# Mutants of an antibody Fv against a Saccharopolyspora MORN repeat variant

The starting design was an antibody Fv modelled against a MORN repeat variant from Saccharopolyspora. All structures and outcomes here were computed, and none was checked by experiment.

Target sequence: MNEIRVDEDDTEMDETGRVFYQDEPFTGVTVEKARDGSVVSTYSYFAGYPDGPFKEWRSNDQPREEGTMRDGRPVGILREWHPHGQLATETEFDDHGSLIRKNSWTEDGTPD

Starting design: VH: QVQLVQSGAEVKKPGASVKVSCKASGYISRFNITNWMRQAPGQGLEWMGWIIWKRGKTTYADKFQGRVTFTLDTSISTAYMELSRLRSDDTAVYYCARSLSPITTYPDYWGQGTLVTVSS VL: DVVMTQSPLSLPVTLGQPASISCRSSQSLLNDYGYTSLHWYLQKPGQSPQLLIYLVSIRASGVPDRFSGSGSGTDFTLKISRVEAEDVGVYYCMQSLQLPLTFGQGTKLEIK

The predicted pose of the binder on its target:
Amino acid sequence: MNEIRVDEDDTEMDETGRVFYQDEPFTGVTVEKARDGSVVSTYSYFAGYPDGPFKEWRSNDQPREEGTMRDGRPVGILREWHPHGQLATETEFDDHGSLIRKNSWTEDGTPD
Amino acid sequence: QVQLVQSGAEVKKPGASVKVSCKASGYISRFNITNWMRQAPGQGLEWMGWIIWKRGKTTYADKFQGRVTFTLDTSISTAYMELSRLRSDDTAVYYCARSLSPITTYPDYWGQGTLVTVSS
Amino acid sequence: DVVMTQSPLSLPVTLGQPASISCRSSQSLLNDYGYTSLHWYLQKPGQSPQLLIYLVSIRASGVPDRFSGSGSGTDFTLKISRVEAEDVGVYYCMQSLQLPLTFGQGTKLEIK
Repeated sequence: MNEIRVDEDDTEMDETGRVFYQDEPFTGVTVEKARDGSVVSTYSYFAGYPDGPFKEWRSNDQPREEGTMRDGRPVGILREWHPHGQLATETEFDDHGSLIRKNSWTEDGTPD
Repeated sequence: QVQLVQSGAEVKKPGASVKVSCKASGYISRFNITNWMRQAPGQGLEWMGWIIWKRGKTTYADKFQGRVTFTLDTSISTAYMELSRLRSDDTAVYYCARSLSPITTYPDYWGQGTLVTVSS
Repeated sequence: DVVMTQSPLSLPVTLGQPASISCRSSQSLLNDYGYTSLHWYLQKPGQSPQLLIYLVSIRASGVPDRFSGSGSGTDFTLKISRVEAEDVGVYYCMQSLQLPLTFGQGTKLEIK
């Protein structure tokens, strides 16, 4: 297993947002759980900074947001969903983290 | 496209406190940072500090340490700045602004500003 | 703290002519990831500041290509190739290499 998954509560964050696990800059995935034990987020880190996929949920199987970070910038497609599960936005970023395009949909799925 | 909408102007007496809200449109990534800046009349911009949405980690500029508190209400996508023991030289427009990432930490979207006037 | 020094502080310009604003930092703004953390903002009269250029030379979304940024180390320049009436306002450089974030004093651009 080359990827370390830890409970978010076992990590610390310094004033710059760098994440540490057991006093070392963290490389791996943090898992955040609600009180009922359901996963509400997973975030990927390299050397303590966001790098790789992240995902958030509203409830157990209901997505809220997902995307990918590289060198602290969003890259590729970030997606957000309405509370009832319909896709709400897709935002595309270039290699520099600049917005290329954004598409939005209403709660019933029509283009906004 | 993220919009930041701040609470309205306030008039306060010396010694009071003020709490300014900053509501972001839609859901924002938990990696986001909310900066707080102020601008006294006819003056430049001064960074007061920031709060990182992930974990609510705060950093305050030394000048404001002990008088300012940043908080979040994630359920309504809102950040707050409270400044206590106000003095007349706290009269300024207060801005919130978003930074996307801890690594490349430039404020990109700014709120409209909240004028706080402190007068006796 | 990193001190940011702009010149000139007042810049009257004839409509249609070029303008140039200098910004100097008290230390290098190059970070460990190879990015130079120098950014430019425009505050138009009565408005909040808006991001113009980030990471020295990258134009923010919607910013016309008559704006360009350059520089390295401690010396940076913002250029406007042909000043338009909508360009009036106060220009700020800002560094985000280290906390606290610090701004230059501002350069007020006016049409003469």

HC and LC mark the binder's heavy and light chains, and numbering runs sequentially along each chain.

The heavy chain made most of the contacts. Its first loop lay against target Tyr43, Pro50, Glu65 and Met69, its second covered the acidic stretch from target Glu8 to Thr16, and its third reached target Tyr49 and Asp71 to Pro74. Each mutant was compared with the parent sequence, the best design up to that point.

## LC Leu99 to Tyr

LC Leu99, in the third light-chain loop, rested against target Glu15. With Tyr in its place, binding held steady, per model. The ring only grazed target Glu15 and Thr16, so its extra bulk apparently found little use. Leu was retained.

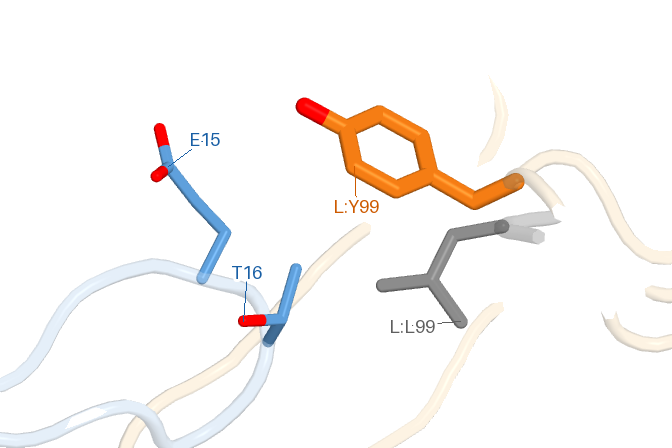
LC Leu99 to Tyr, with the old side chain gray, the new one orange, and target Glu15 and Thr16 blue. These views use one predicted model apiece and draw its polar contacts as dashes; the discussion ignores those that don't recur across predictions.

## HC Tyr27 to His

HC Tyr27, in the first loop, lay against target Glu65. Predicted affinity following the change to His turned out essentially unchanged. His touched target Leu78 and hydrogen-bonded to target Glu80, probably an even trade of contacts. The mutation was not kept.

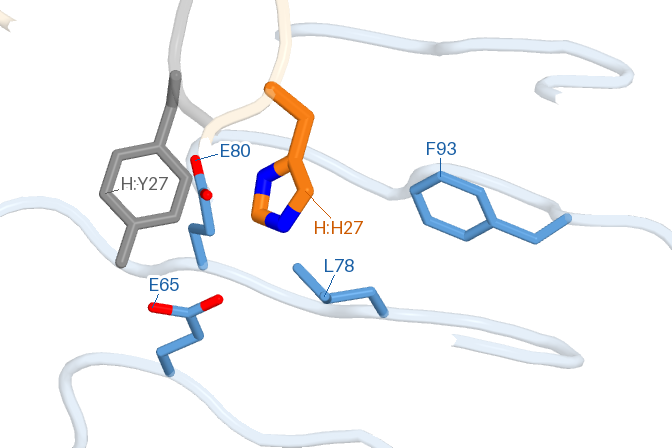
HC Tyr27 to His near target Glu65, Leu78, Glu80 and Phe93, with the old binder laid onto the new pose.

## HC Lys57 to Arg

HC Lys57, in the second loop, contacted target Met13 and Asp14. Carrying Arg here, the binder was predicted to attach with about equal firmness. Arg hydrogen-bonded to the backbone of both residues and reached target Glu15, but such bonds may do little more than replace bonds to water. Lys stayed.

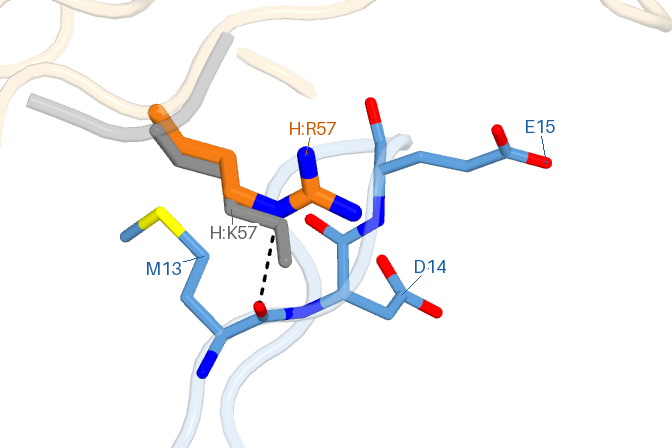
HC Lys57 to Arg beside target Met13, Asp14 and Glu15.

## HC Pro102 to Gly

HC Pro102, in the third loop, only brushed target Thr16 and Gly17. The change to Gly increased the modelled affinity.

Gly itself made only faint contact with target Tyr49, Asp71 and Gly72. Elsewhere, HC Tyr106 gained a hydrogen bond to target Arg73, HC Tyr27 met target Pro74, and HC Ile52 met target Thr16, while HC Arg55 left target Glu8. Removing the rigid proline ring may have let the loop and its neighbours settle. This mutant became the parent sequence.

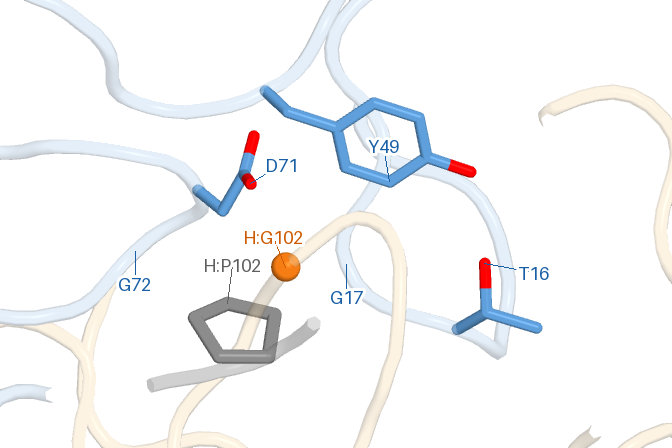
HC Pro102 to Gly among target Thr16, Gly17, Tyr49, Asp71 and Gly72.

## HC Lys54 to Asp

HC Lys54, in the second loop, formed a salt bridge with target Glu8 and leaned on target Met13 and Tyr43. Swapping in Asp left the Fv a far stronger predicted binder.

Asp kept the Met13 contact but sat near the like charge of Glu8, so its own contacts did not explain the gain. However, HC Arg30 now bridged to target Glu8 instead of Glu56, and HC Tyr27 gained a hydrogen bond to target Glu65 and contact with target Met69. Replacing a competing positive charge plausibly let HC Arg30 take a better position. The mutation was carried forward.

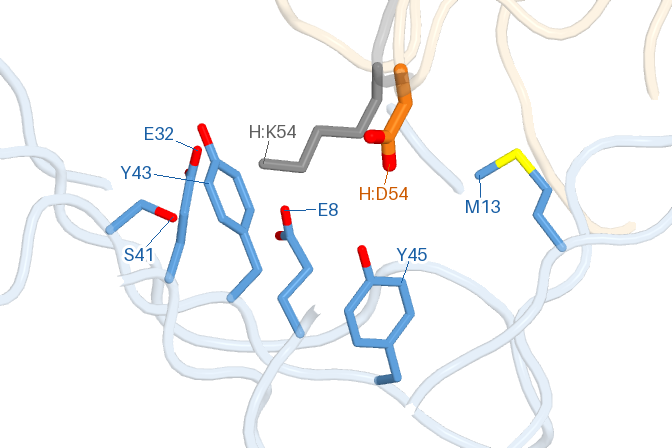
HC Lys54 to Asp with nearby target residues, including Glu8, Met13, Glu32 and Tyr43.

## HC Arg30 to Met

HC Arg30, in the first loop, now formed salt bridges with target Glu8 and Glu32, hydrogen-bonded to target Ser41 and lay along target Tyr43. When Met was tried, binding dropped sharply, per model.

Met kept only the Tyr43 contact. HC Tyr27 also lost its hydrogen bond to target Glu65 and its contact with target Met69. A long, neutral side chain apparently could not replace the charged tip of Arg. The parent sequence stood.

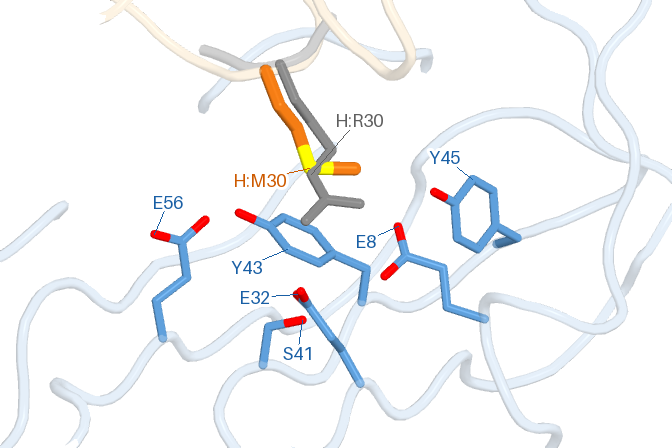
HC Arg30 to Met facing target Glu8, Glu32, Ser41, Tyr43, Tyr45 and Glu56.

## HC Gly102 to Ala

HC Gly102 lightly touched target Tyr49 and Asp71. Computed affinity following the change to Ala turned out much lower.

The methyl group pressed against target Gly17 and Tyr49, and HC Ser101 gained a hydrogen bond to the backbone of target Gly72. Yet HC Tyr27, Ile52 and Leu100 lost their packing against target Met69, Thr16 and Arg73, respectively. Since both Pro and Ala fared worse than Gly, the loop probably needed either glycine's backbone freedom or its lack of a side chain. Gly was retained.

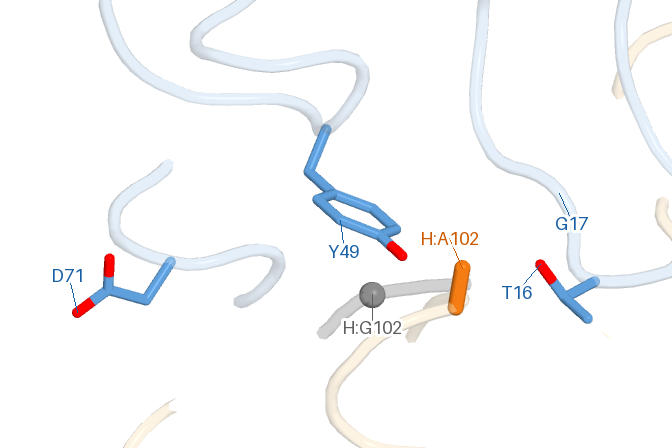
HC Gly102 to Ala near target Thr16, Gly17, Tyr49 and Asp71.

## HC Phe31 to Ile

HC Phe31, in the first loop, sat on a hydrophobic patch of target Tyr43, Tyr45, Pro50 and Met69. Carrying Ile, the binder was expected to attach far less firmly.

Ile held Pro50 and Met69 but lost both tyrosines, and the hydrogen bonds from HC Tyr27 to target Glu65 and HC Arg30 to target Ser41 disappeared. The shorter, branched side chain likely could not span the patch as a flat ring did. Phe stayed.

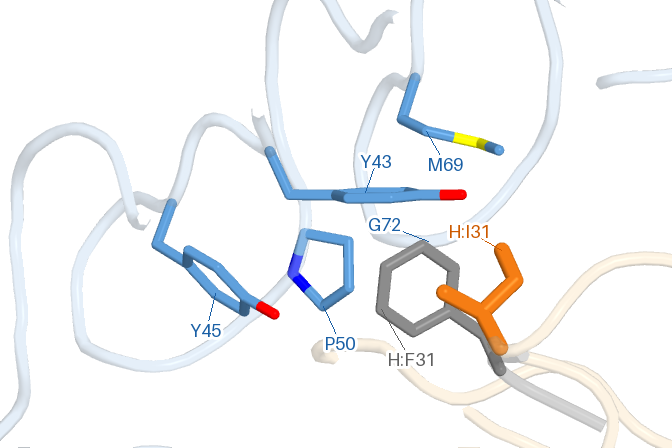
HC Phe31 to Ile with target Tyr43, Tyr45, Pro50, Met69 and Gly72.

## HC Arg30 to Ala

This mutant shortened HC Arg30, the partner of target Glu8, Glu32, Ser41 and Tyr43. The change to Ala greatly decreased predicted affinity. Only the Tyr43 contact survived, and a new hydrogen bond from HC Thr104 to target Arg73 did not appear to compensate. With long and short neutral residues both faring poorly, lost charge and hydrogen bonding were the likely cause. Arg was kept.

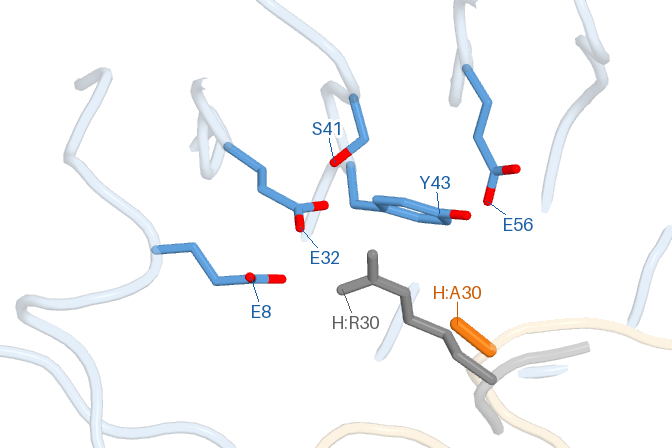
HC Arg30 to Ala opposite target Glu8, Glu32, Ser41, Tyr43 and Glu56.

## HC Arg30 to Leu and HC Arg55 to Glu

HC Arg30 held the same polar network, while HC Arg55, in the second loop, hydrogen-bonded to target Thr11 and rested on target Met13. Swapping in Leu and Glu, respectively, left a far weaker binder in the model.

Leu only skimmed target Tyr43 and Glu56, and Glu scarcely reached target Met13. Losing HC Arg30 could have been enough to explain the drop, so any cost of placing Glu by this acidic stretch remained unresolved. Neither mutation was kept.

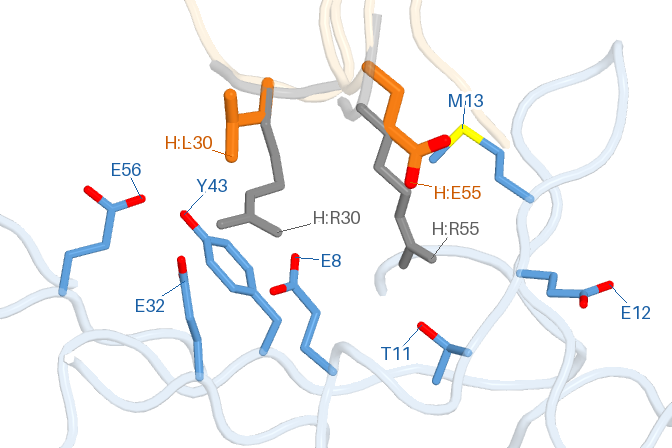
HC Arg30 to Leu and HC Arg55 to Glu, with target residues including Glu8, Thr11, Met13, Glu32 and Tyr43.

## HC Ser101 to Val and LC Tyr33 to Phe

HC Ser101, in the third loop, sat loosely near target Gly17, Pro50, Asp71 and Gly72. LC Tyr33, in the first light-chain loop, hydrogen-bonded to target Arg18 and touched target Tyr49. With Val and Phe tried together, binding rose, per model.

Val nestled against target Gly17 and Pro50, and Phe lay against target Arg18 and Tyr49, although HC Ile52 lost contact with target Met13. Better nonpolar packing probably helped, but neither mutation was tested alone. Both entered the parent sequence.

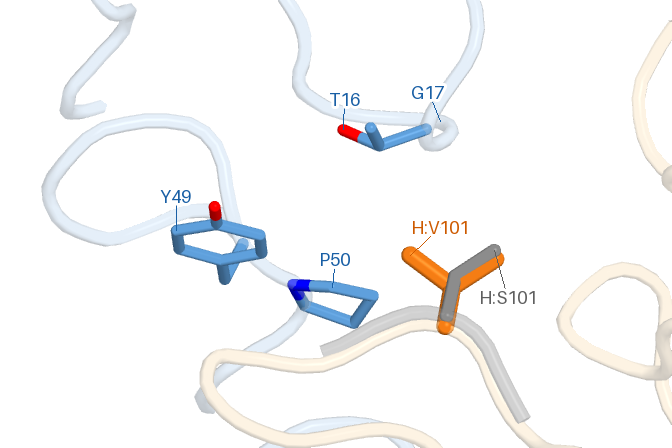
HC Ser101 to Val beside target Thr16, Gly17, Tyr49 and Pro50.

## LC Leu99 to Lys

LC Leu99 still contacted target Glu15. Modelled affinity following the change to Lys turned out about the same. Lys added a salt bridge to that glutamate, while HC Trp50 lost its packing against target Thr16. That loss, or the cost of stripping water from the charges, may have offset the bridge. Leu remained.

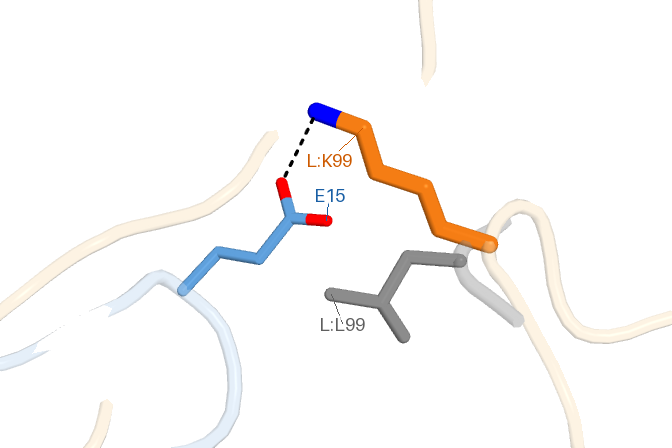
LC Leu99 to Lys next to target Glu15.

## HC Asn32 to Asp

HC Asn32, in the first loop, had no lasting contact with the target. Carrying Asp, the binder was predicted to attach about as firmly. Asp found no stable partner either, which likely explained the tolerance. The parent sequence was unchanged.

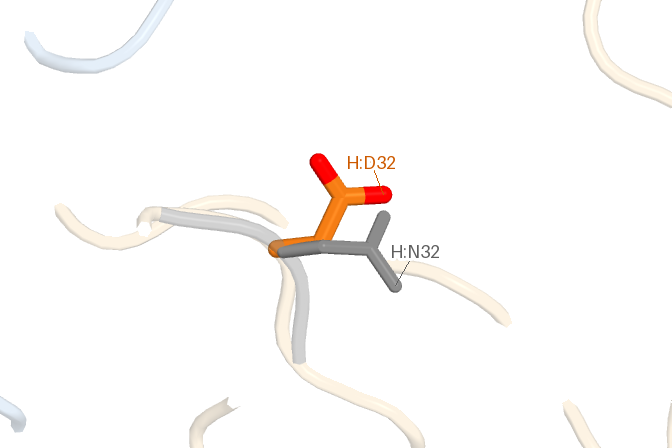
HC Asn32 to Asp, with no target residue close enough to be drawn.

## HC Thr104 to Ile

HC Thr104, in the third loop, made glancing contact with target Asp71 and Arg73. The change to Ile did not appreciably alter computed affinity. Ile touched the same charged pair just as lightly, apparently finding little nonpolar surface to cover. Thr was retained.

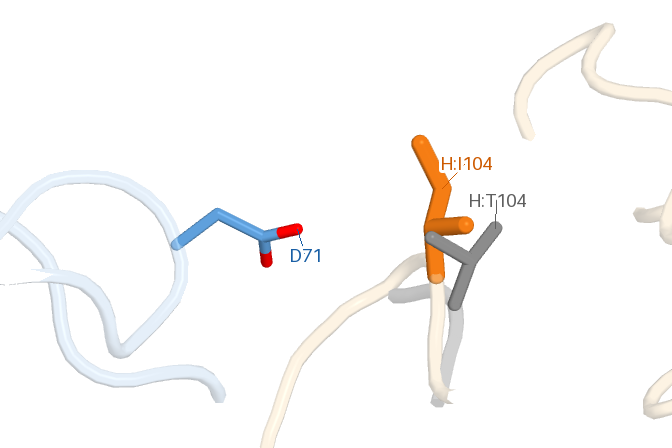
HC Thr104 to Ile near target Asp71.

## The final design

The best design combined HC Lys54 to Asp, HC Ser101 to Val, HC Pro102 to Gly and LC Tyr33 to Phe. It was predicted to bind far better than the start, and its interface was modelled with confidence.

Final sequence: VH: QVQLVQSGAEVKKPGASVKVSCKASGYISRFNITNWMRQAPGQGLEWMGWIIWDRGKTTYADKFQGRVTFTLDTSISTAYMELSRLRSDDTAVYYCARSLVGITTYPDYWGQGTLVTVSS VL: DVVMTQSPLSLPVTLGQPASISCRSSQSLLNDFGYTSLHWYLQKPGQSPQLLIYLVSIRASGVPDRFSGSGSGTDFTLKISRVEAEDVGVYYCMQSLQLPLTFGQGTKLEIK

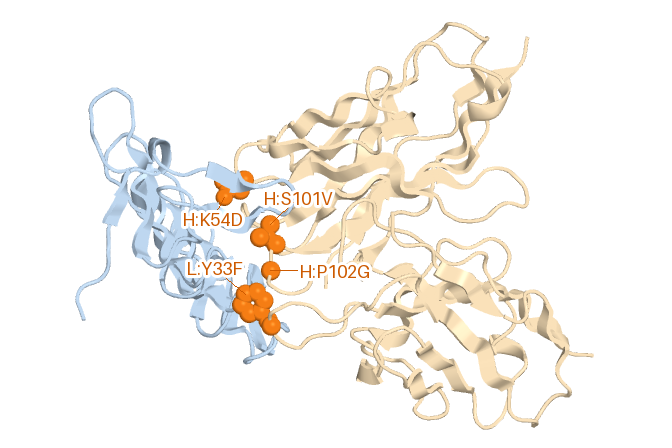
The final complex, with the target pale blue, the binder pale orange and the side chains that differ from the start as orange spheres.

## What this target wants from a binder

The predictions favored Arg at HC 30, bridging target Glu8 and Glu32, beside an aromatic ring at HC 31, spanning target Tyr43, Tyr45, Pro50 and Met69. They also favored Asp over Lys at HC 54 and Gly at HC 102, both of which seemed to act by letting other residues sit well. Nonpolar Val at HC 101 and Phe at LC 33 were preferred as a pair around target Gly17, Arg18, Tyr49 and Pro50.

The models argued against neutral residues at HC 30, Ile at HC 31, and Pro or Ala at HC 102. The substitutions tried at HC 27, 32, 57 and 104 and at LC 99 made little difference, even when they added hydrogen bonds or a salt bridge. On this acidic surface, predicted binding appeared to depend more on where a positive charge sat than on how many the binder carried.